A binder at this site on AN1595, a glutathione S-transferase from Emericella nidulans, has to pair with many exposed charges while covering the small nonpolar patches between them. The target is the enzyme's C-terminal domain, and the binder is an antibody Fv. All structures and outcomes here are computational predictions, with no measured affinities behind them.

Target: SSLDFVQIIRWISFTNTDVVTRMASWVRPLIGYTPYSKEEVLKAQQQTTQAIGVFEDSLRDRKYLVGDRLTLADIMCVSLVSFGFAQIFDKEWREAFPYFSGWYMMVMHLPIMKAVVEEVPFVEEGLPNAPP

Starting Fv: VH: QVQLQESGAEVMKPGASVKISCKATGYSLANYWVEWMKQRPGGGLEYIGEILAKNGETYYNEKFKGKATFTADTSSNTAYMQLSSLTSEDSAVYYCAREKLVPNYWGQGTTLTVSS VL: DIELTQSPATLSVTPGDSVSLSCRASQSIERSLHWYQQKSHEPPRLLIKYAKIRQSGIPSRFSGSGSGTDFTLSINSVETEDFGMYFCGQYVSLITTFGGGTKLEIK

Computed backbone of the complex, before any changes:
């Protein structure tokens, strides 16, 4: 529907602008691409965690981001956040976000995604909040 | 599995110094900030400061500069807080806590009594 | 510094009651408000982080809500092990601050 299309665009835009940017601000100082500052990494962690909370709230009562079926929102958003699951969304972090993490694994393991993804990122221990 | 074990209760005289330890098990202290908090009887929690054992980087609440000094030893997986020039105002329970996003695991507390 | 004001100072309830504890920040901290439980003679235990997110192992009867300056911890059907102190804390900057606490006690 037209409402579904609007929601798909909103999810993709939100993820690309609010989540990806914050994940990058979290990771870059930890791998030496920008100077390390505990305060700046802490801010990025808090902002990322708050943004992922939007996913967690929405996915508590639903399988997919929009409606009751796979849409471009799921495909695009799961791809955008996979960087986080490779680097910083580690086991302890994921325990606080079971619906988001469950959605990520479910979508990444669908046949359409398996055709293009060899290994699904799912880090055990993420980058520590410490200089490189 | 993650645990922080603090040193035992201390009874001290005014003017003395004390060193409280915080031993981590179940994780490596090197990569996590350790926060220190003060709690007076019947009172709330007060942030003292924090240390990163990997490089010795510290932050202190201005109120506690000159009172508290943090060190850490990655080989023993232990953080330390030294309190100097003790007064009755320093009588409290002192906690260490591991920070992962927020303080999420806390030591059992060290009771300090300063008799004047 | 950000001040956190908790109310009420004391809640007297019977096991089975449902309760709400309030924490108000002196300026907006978005969702960066965390809740701790402290039982008698025990260290604080993290219950809720980022206003709404339960820490692993915390029973579902605990829930958090709010954003900005006004936050609530709710306990549905209080159990005898829930009595004790509850603190809110914020970590928006390096200087951590805590509320004065709410004592949950048996009526």
């Amino acid at each position: 529907s037209s409402l579904d299309f609007v929601q798909i665009i909103r999810w993709i835009s939100f993820t690309n602008t609010d989540v990806v940017t914050r994940m990058a601000s979290w990771v870059r100082p930890l791998i030496g691409y920008t100077p390390y500052s505990k305060e700046e990494v802490l801010k990025a962690q808090q902002q990322t965690t708050q943004a992922i909370g939007v996913f967690e709230d929405s996915l508590r009562d639903r399988k997919y981001l929009v409606g009751d079926r796979l849409t471009l929102a799921d495909i695009m958003c799961v791809s955008l956040v996979s960087f986080g699951f490779a680097q910083i969304f580690d086991k302890e972090w994921r325990e606080a976000f079971p619906y988001f993490s469950g959605w990520y694994m479910m979508v990444m393991h669908l046949p359409i995604m398996k055709a293009v993804v060899e290994e699904v990122p799912f880090v055990e221990e993420g980058l520590p909040n410490a200089p490189p | 599995q993650v645990q922080l074990q603090e040193s035992g209760a201390e009874v001290m005289k005014p003017g003395a110094s004390v060193k409280i330890s915080c031993k981590a098990t179940g994780y490596s202290l090197a990569n996590y900030w350790v926060e220190w908090m003060k709690q007076r009887p019947g009172g709330g929690l007060e942030y003292i400061g924090e240390i990163l054992a990997k490089n010795g980087e510290t932050y202190y609440n201005e109120k506690f500069k000159g009172k508290a000094t943090f060190t850490a030893d990655t080989s023993s997986n232990t953080a330390y807080m030294q309190l100097s020039s003790l007064t009755s105002e320093d009588s409290a329970v002192y906690y260490c806590a591991r920070e992962k996003l927020v303080p999420n695991y806390w030591g059992q507390g060290t009771t300090l009594t300063v008799s004047s | 510094d950000i001040e956190l004001t908790q109310s009420p100072a004391t809640l007297s309830v019977t096991p089975g009651d449902s309760v709400s504890l309030s924490c108000r920040a002196s300026q907006s901290i978005e969702r960066s408000l965390h809740w701790y439980q402290q039982k008698s003679h025990e260290p604080p235990r993290l219950l809720i982080k980022y206003a709404k997110i339960r820490q692993s192992g915390i029973p579902s009867r605990f829930s958090g809500s709010g954003s900005g300056t006004d936050f609530t911890l709710s306990i549905n059907s209080v159990e005898t092990e829930d009595f004790g102190m509850y603190f809110c804390g914020q970590y928006v900057s390096l200087i951590t601050t805590f509320g004065g606490g709410t004592k949950l006690e048996i009526k």

Binder residues are marked HC (heavy chain) or LC (light chain), and unmarked residues are the target's. Numbering runs sequentially along each chain. Each mutant is made from, and compared with, the incumbent, the best design so far.

## Mutant 1

HC p.Asn55Tyr (CDR-H2) is paired with LC p.Ser32Arg (CDR-L1). HC Asn55 grazes Pro131, and LC Ser32 hydrogen-bonds to Gln50. Predicted affinity falls far below that of the starting design. No reliable pose emerges, so although both larger side chains could crowd the interface, neither can be singled out.

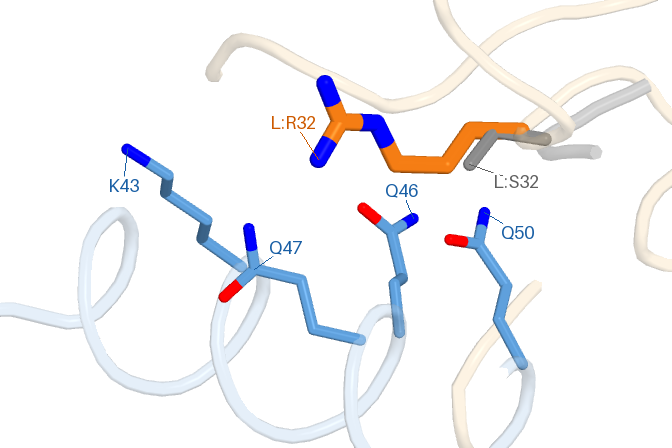
LC p.Ser32Arg near Lys43, Gln46, Gln47 and Gln50, with the old side chain gray, the new one orange and target residues blue. Only one of the repeated predictions is pictured each time, with dashes for its possible hydrogen bonds; the description keeps to bonds found in a majority of the models.

## Mutant 2

LC p.Arg54Lys changes a CDR-L2 residue that only brushes Ala96. The Fv is predicted to hold on about as tightly as the incumbent does. The lysine keeps the charge and makes no stable contact, suggesting that little rests on this position.

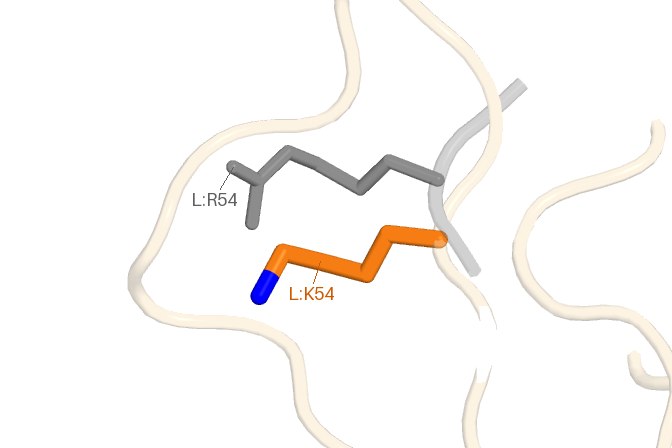
LC p.Arg54Lys, with no target residue near enough to draw.

## Mutant 3

LC p.Tyr91Leu alters CDR-L3, where the tyrosine's backbone hydrogen-bonds to Gln46. When it is introduced, predicted binding improves, and this mutant becomes the incumbent. The leucine keeps the backbone bond and adds packing against Leu42, a helix residue that probably prefers a wholly nonpolar partner.

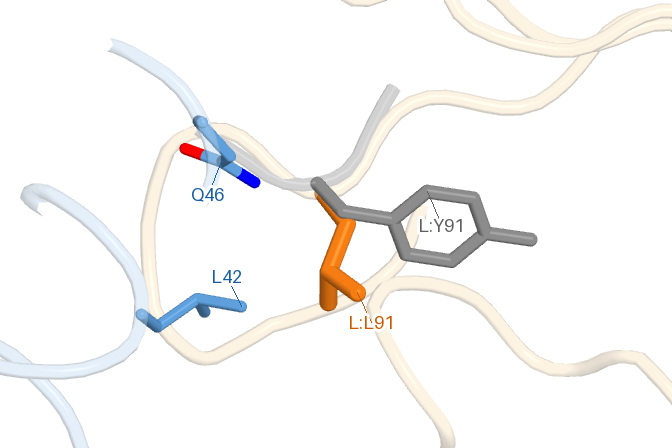
LC p.Tyr91Leu beside Leu42 and Gln46.

## Mutant 4

HC p.Tyr59Phe removes the hydroxyl from a CDR-H2 ring lying against Lys38. Predicted binding is essentially the same, so the incumbent stays. Phenylalanine also rests on Lys38, which implies that the ring supplies the contact and the hydroxyl is dispensable.

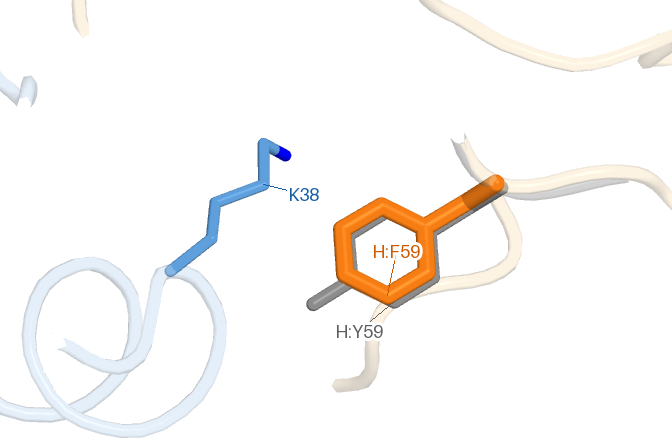
HC p.Tyr59Phe beside Lys38.

## Mutant 5

HC p.Leu101Thr replaces a CDR-H3 leucine that packs against Trp26 and Gln45. The variant has lower predicted affinity than the incumbent. Threonine only skims Leu42 and Gln45, while the bond from LC Ser32 to Gln50 and the packing of LC Leu91 on Leu42 disappear. A short, polar side chain likely underfills this space.

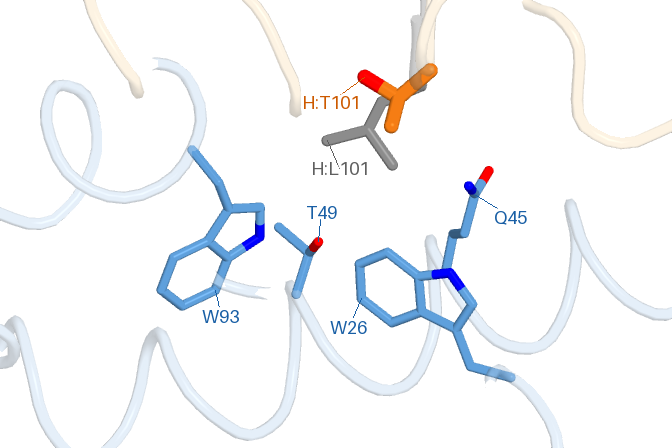
HC p.Leu101Thr near Trp26, Gln45, Thr49 and Trp93.

## Mutant 6

HC p.Tyr105Asp changes a CDR-H3 residue in faint contact with Glu92. The modelled Fv holds on more loosely than the incumbent. The aspartate makes no lasting contact. HC Tyr32 and LC Glu30 gain packing, but the salt bridge from HC Arg98 to Glu92 is lost, as is LC Leu91's contact with Leu42. Repulsion from Glu92 may contribute, or the tyrosine may support the loop.

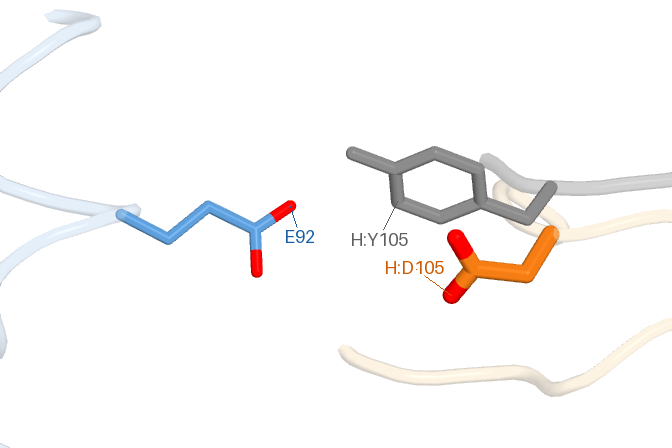
HC p.Tyr105Asp near Glu92.

## Mutant 7

LC p.Ile53Thr replaces a CDR-L2 isoleucine resting on Ala96 and Phe97. Predicted binding improves, making this the new incumbent. Threonine still packs against Ala96 and now hydrogen-bonds to its backbone, so a small hydroxyl-bearing residue seems to suit this exposed main chain. Elsewhere, the HC Leu101 backbone bonds to Gln46, LC Arg31 bonds to the Gly53 backbone, and LC Glu30 meets Gln50.

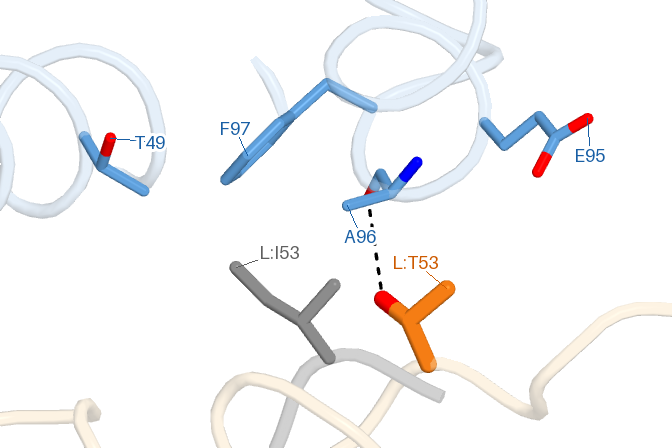
LC p.Ile53Thr near Thr49, Glu95, Ala96 and Phe97.

## Mutant 8

HC p.Tyr32Gln acts on CDR-H1, where the tyrosine hydrogen-bonds to Glu125. Computed binding is about the same, and the incumbent is kept. Glutamine merely brushes Pro128, and LC Arg31 leaves Gln50. The bond to Glu125 appears to be worth little, perhaps because water can replace it.

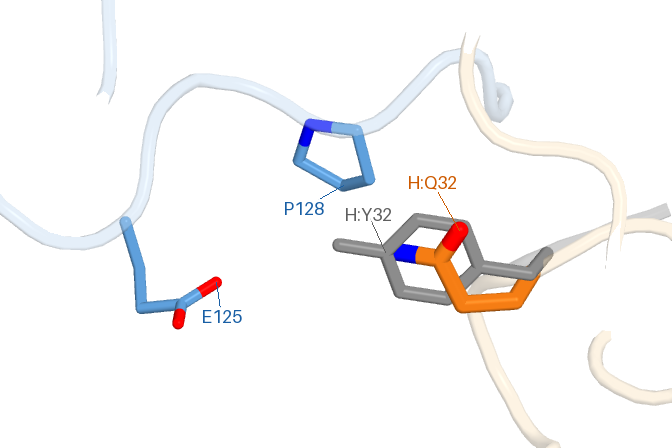
HC p.Tyr32Gln near Glu125 and Pro128.

## Mutant 9

HC p.Leu52Asn (CDR-H2) comes with LC p.Leu94Gln (CDR-L3). The first leucine covers Ala130 and Pro131, and the second covers Lys38 and Glu39. Predicted affinity drops far below the incumbent's. HC Asn52 retains only Pro131, LC Gln94 hardly reaches its partners, and HC Tyr59 comes off Lys38. Trading two nonpolar contacts for amides is the likely cost, though their shares cannot be separated.

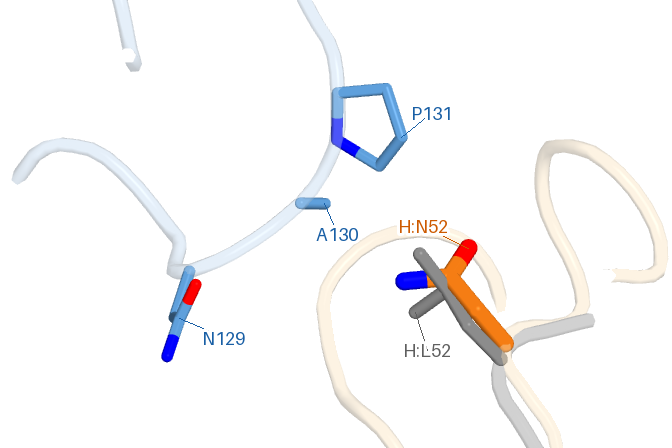
HC p.Leu52Asn near Asn129, Ala130 and Pro131.

## Mutant 10

HC p.Leu101Thr is now made in the incumbent carrying LC Thr53. Here the leucine packs against Gln45 and Trp93, and its backbone bonds to Gln46. The mutant is predicted to hold on more loosely. Threonine keeps only Gln45, and LC Leu91 again loses Leu42. New hydrogen bonds from LC Glu30 and LC Lys49 apparently cannot make up for the missing nonpolar bulk.

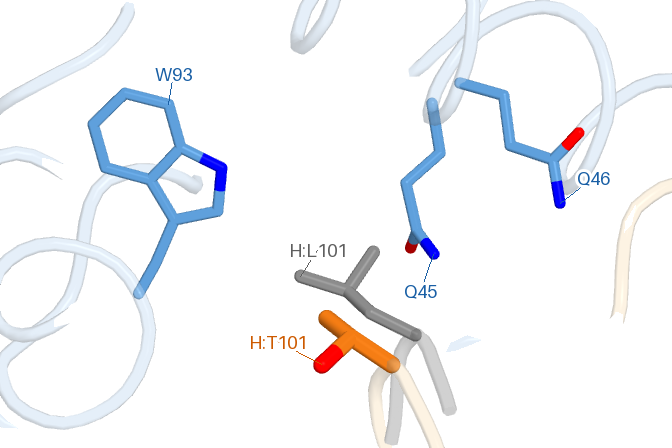
HC p.Leu101Thr near Gln45, Gln46 and Trp93.

## Mutant 11

HC p.Leu101Phe is combined with LC p.Leu94Ile, replacing the leucines that lie against Gln45 and Trp93 and against Lys38 and Glu39, respectively. Predicted binding holds steady, and neither is carried forward. HC Phe101 reaches Trp26, Val41, Leu42, Gln45 and Asn129, while LC Ile94 preserves the old contacts. HC Lys100 gains bonds to Leu127 and Asn129 but loses its salt bridge to Glu92, which may offset the wider packing.

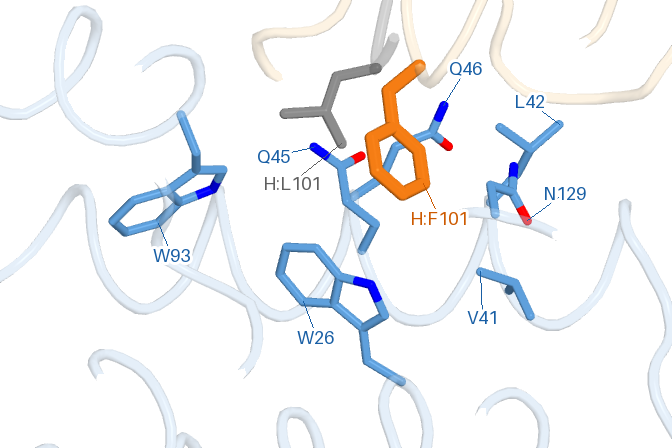
HC p.Leu101Phe among Trp26, Val41, Leu42, Gln45, Gln46, Trp93 and Asn129.

## Mutant 12

HC p.Tyr105Trp enlarges the ring that grazes Glu92. Predicted binding is weaker than the incumbent's. Tryptophan finds no stable contact, and Gln46 loses its bonds to HC Leu101 and LC Tyr50. Since both an acid and a larger aromatic are unfavorable here, the tyrosine probably helps position CDR-H3.

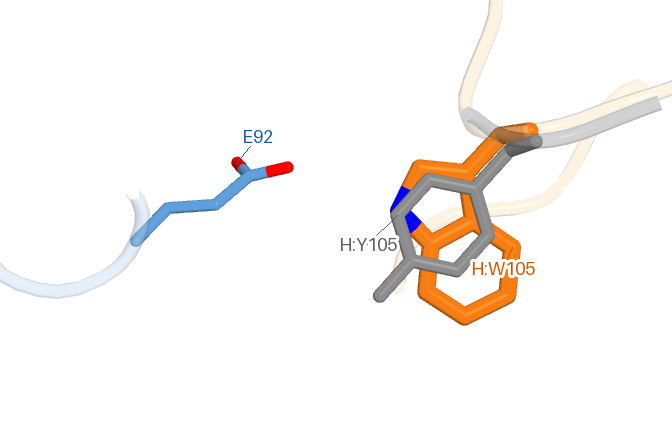
HC p.Tyr105Trp near Glu92.

## Mutant 13

LC p.Leu91Phe replaces the leucine that packs against Leu42 and bonds to Gln46 through its backbone. Predicted affinity roughly matches that of the incumbent, which stays. Phenylalanine only skims Leu42. LC Ile29 picks up a bond to Gln46, while HC Arg98 loses Glu92. A ring is evidently tolerated, so the earlier gain may owe something to removing tyrosine's hydroxyl.

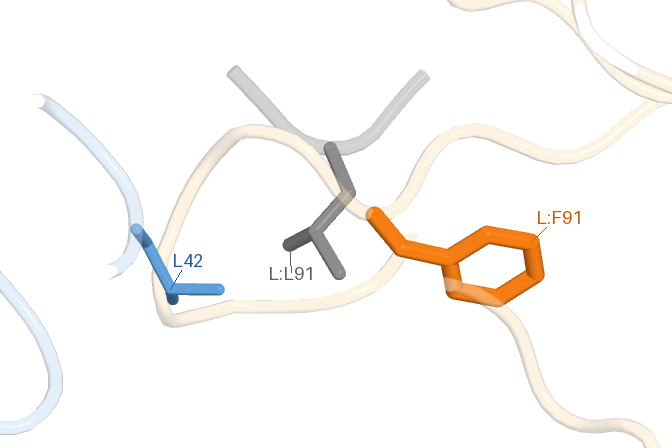
LC p.Leu91Phe beside Leu42.

## Mutant 14

HC p.Leu52Asn is paired with HC p.Leu101Phe. The first leucine covers Ala130 and Pro131, and the second Gln45 and Trp93. The Fv is expected to hold on more loosely than the incumbent. HC Phe101 packs as broadly as before, again with HC Lys100 losing Glu92, while HC Asn52 just brushes Asn129, Ala130 and Pro131. The asparagine appears in two weakened pairs and is the likelier cause, but is never tested alone.

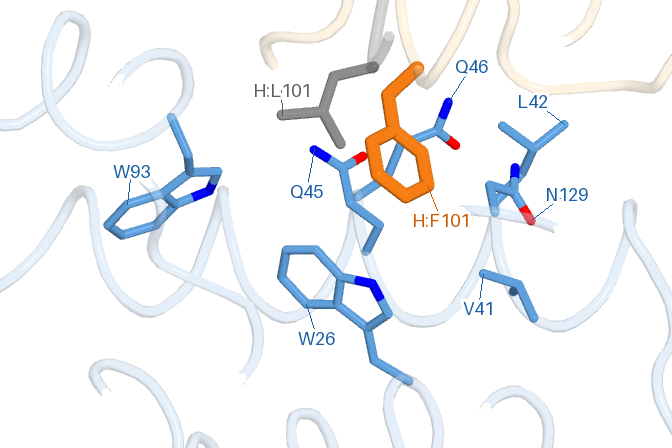
HC p.Leu101Phe among Trp26, Val41, Leu42, Gln45, Gln46, Trp93 and Asn129.

## Mutant 15

HC p.Tyr32Gln is joined by HC p.Val102Phe in CDR-H3. The tyrosine bonds to Glu125, and the valine has no consistent target contact. With both introduced, predicted binding improves, and the mutant becomes the incumbent. HC Gln32 only brushes Pro128, and HC Phe102 has no stable contact either. LC Arg31 gains Phe97 and LC Tyr50 gains Ala96, while some HC contacts lapse. Because the glutamine alone is neutral, the gain points to the phenylalanine or the combination, though the contacts do not explain it.

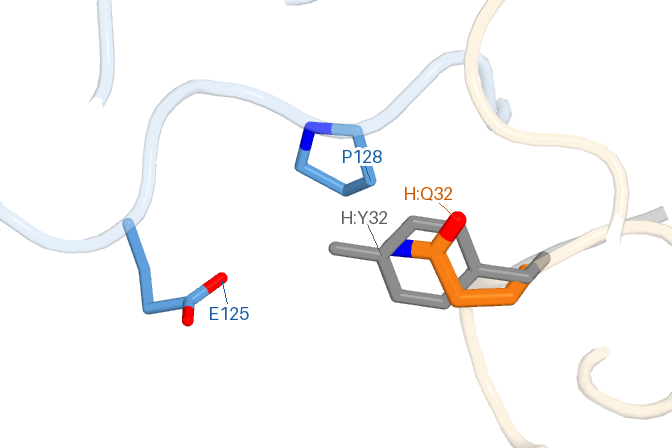
HC p.Tyr32Gln near Glu125 and Pro128.

## Mutant 16

HC p.Lys100Tyr replaces a CDR-H3 lysine that forms salt bridges with Asp90, Glu92 and Glu125. Predicted binding is about the same, so the lysine stays. Tyrosine hydrogen-bonds to Asp90 and packs against Glu92 and Trp93, which seems a fair exchange for solvent-exposed charge pairs.

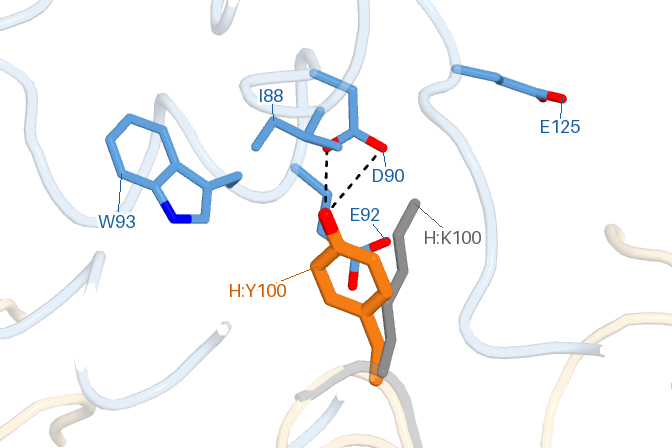
HC p.Lys100Tyr near Ile88, Asp90, Glu92, Trp93 and Glu125.

## Mutant 17

HC p.Asn31Asp puts a charge on a CDR-H1 residue lying against Pro128. Predicted affinity is level with the incumbent's, and the substitution is not kept. Aspartate makes the same contact, suggesting that shape matters more than charge here, although LC Arg31 loses Phe97.

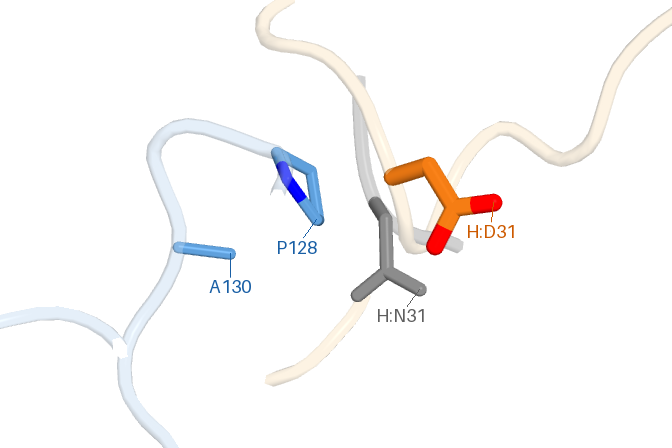
HC p.Asn31Asp near Pro128 and Ala130.

## The resulting design

The best design is mutant 15, which carries LC p.Tyr91Leu, LC p.Ile53Thr, HC p.Tyr32Gln and HC p.Val102Phe. Its interface is confidently modelled, and its predicted binding is far stronger than the starting design's.

Final Fv: VH: QVQLQESGAEVMKPGASVKISCKATGYSLANQWVEWMKQRPGGGLEYIGEILAKNGETYYNEKFKGKATFTADTSSNTAYMQLSSLTSEDSAVYYCAREKLFPNYWGQGTTLTVSS VL: DIELTQSPATLSVTPGDSVSLSCRASQSIERSLHWYQQKSHEPPRLLIKYAKTRQSGIPSRFSGSGSGTDFTLSINSVETEDFGMYFCGQLVSLITTFGGGTKLEIK

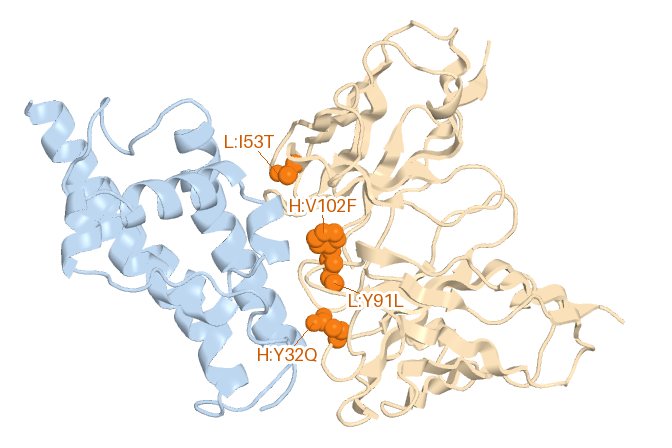
The final complex, with the target pale blue, the binder pale orange and side chains that differ from the start shown as orange spheres.

## What the target wants

The predictions favor matched charges around well-filled nonpolar patches. Lys38 pairs with HC Glu50 and HC Glu99 and lies against the rings of HC Trp33 and HC Tyr59. The acids Asp90, Glu92 and Glu125 meet HC Lys100, where tyrosine also serves, and Glu92 also pairs with HC Arg98. Asp57 pairs with LC Arg31 and LC Lys52. Most of these pairings persist without being tested by substitution.

The models prefer leucine or phenylalanine at LC 91 by Leu42, a sizeable hydrophobe at HC 101 by Gln45, and threonine at LC 53 to bond to the Ala96 backbone. They also favor keeping HC 52 and LC 94 nonpolar, and HC Phe102 alongside HC Gln32.

They disfavor threonine at HC 101, aspartate or tryptophan in place of HC Tyr105, amides at HC 52 and LC 94 together, and the pairing of HC Tyr55 with LC Arg32. Even residues that scarcely touch the target can shift predicted binding, probably by positioning the loops that do.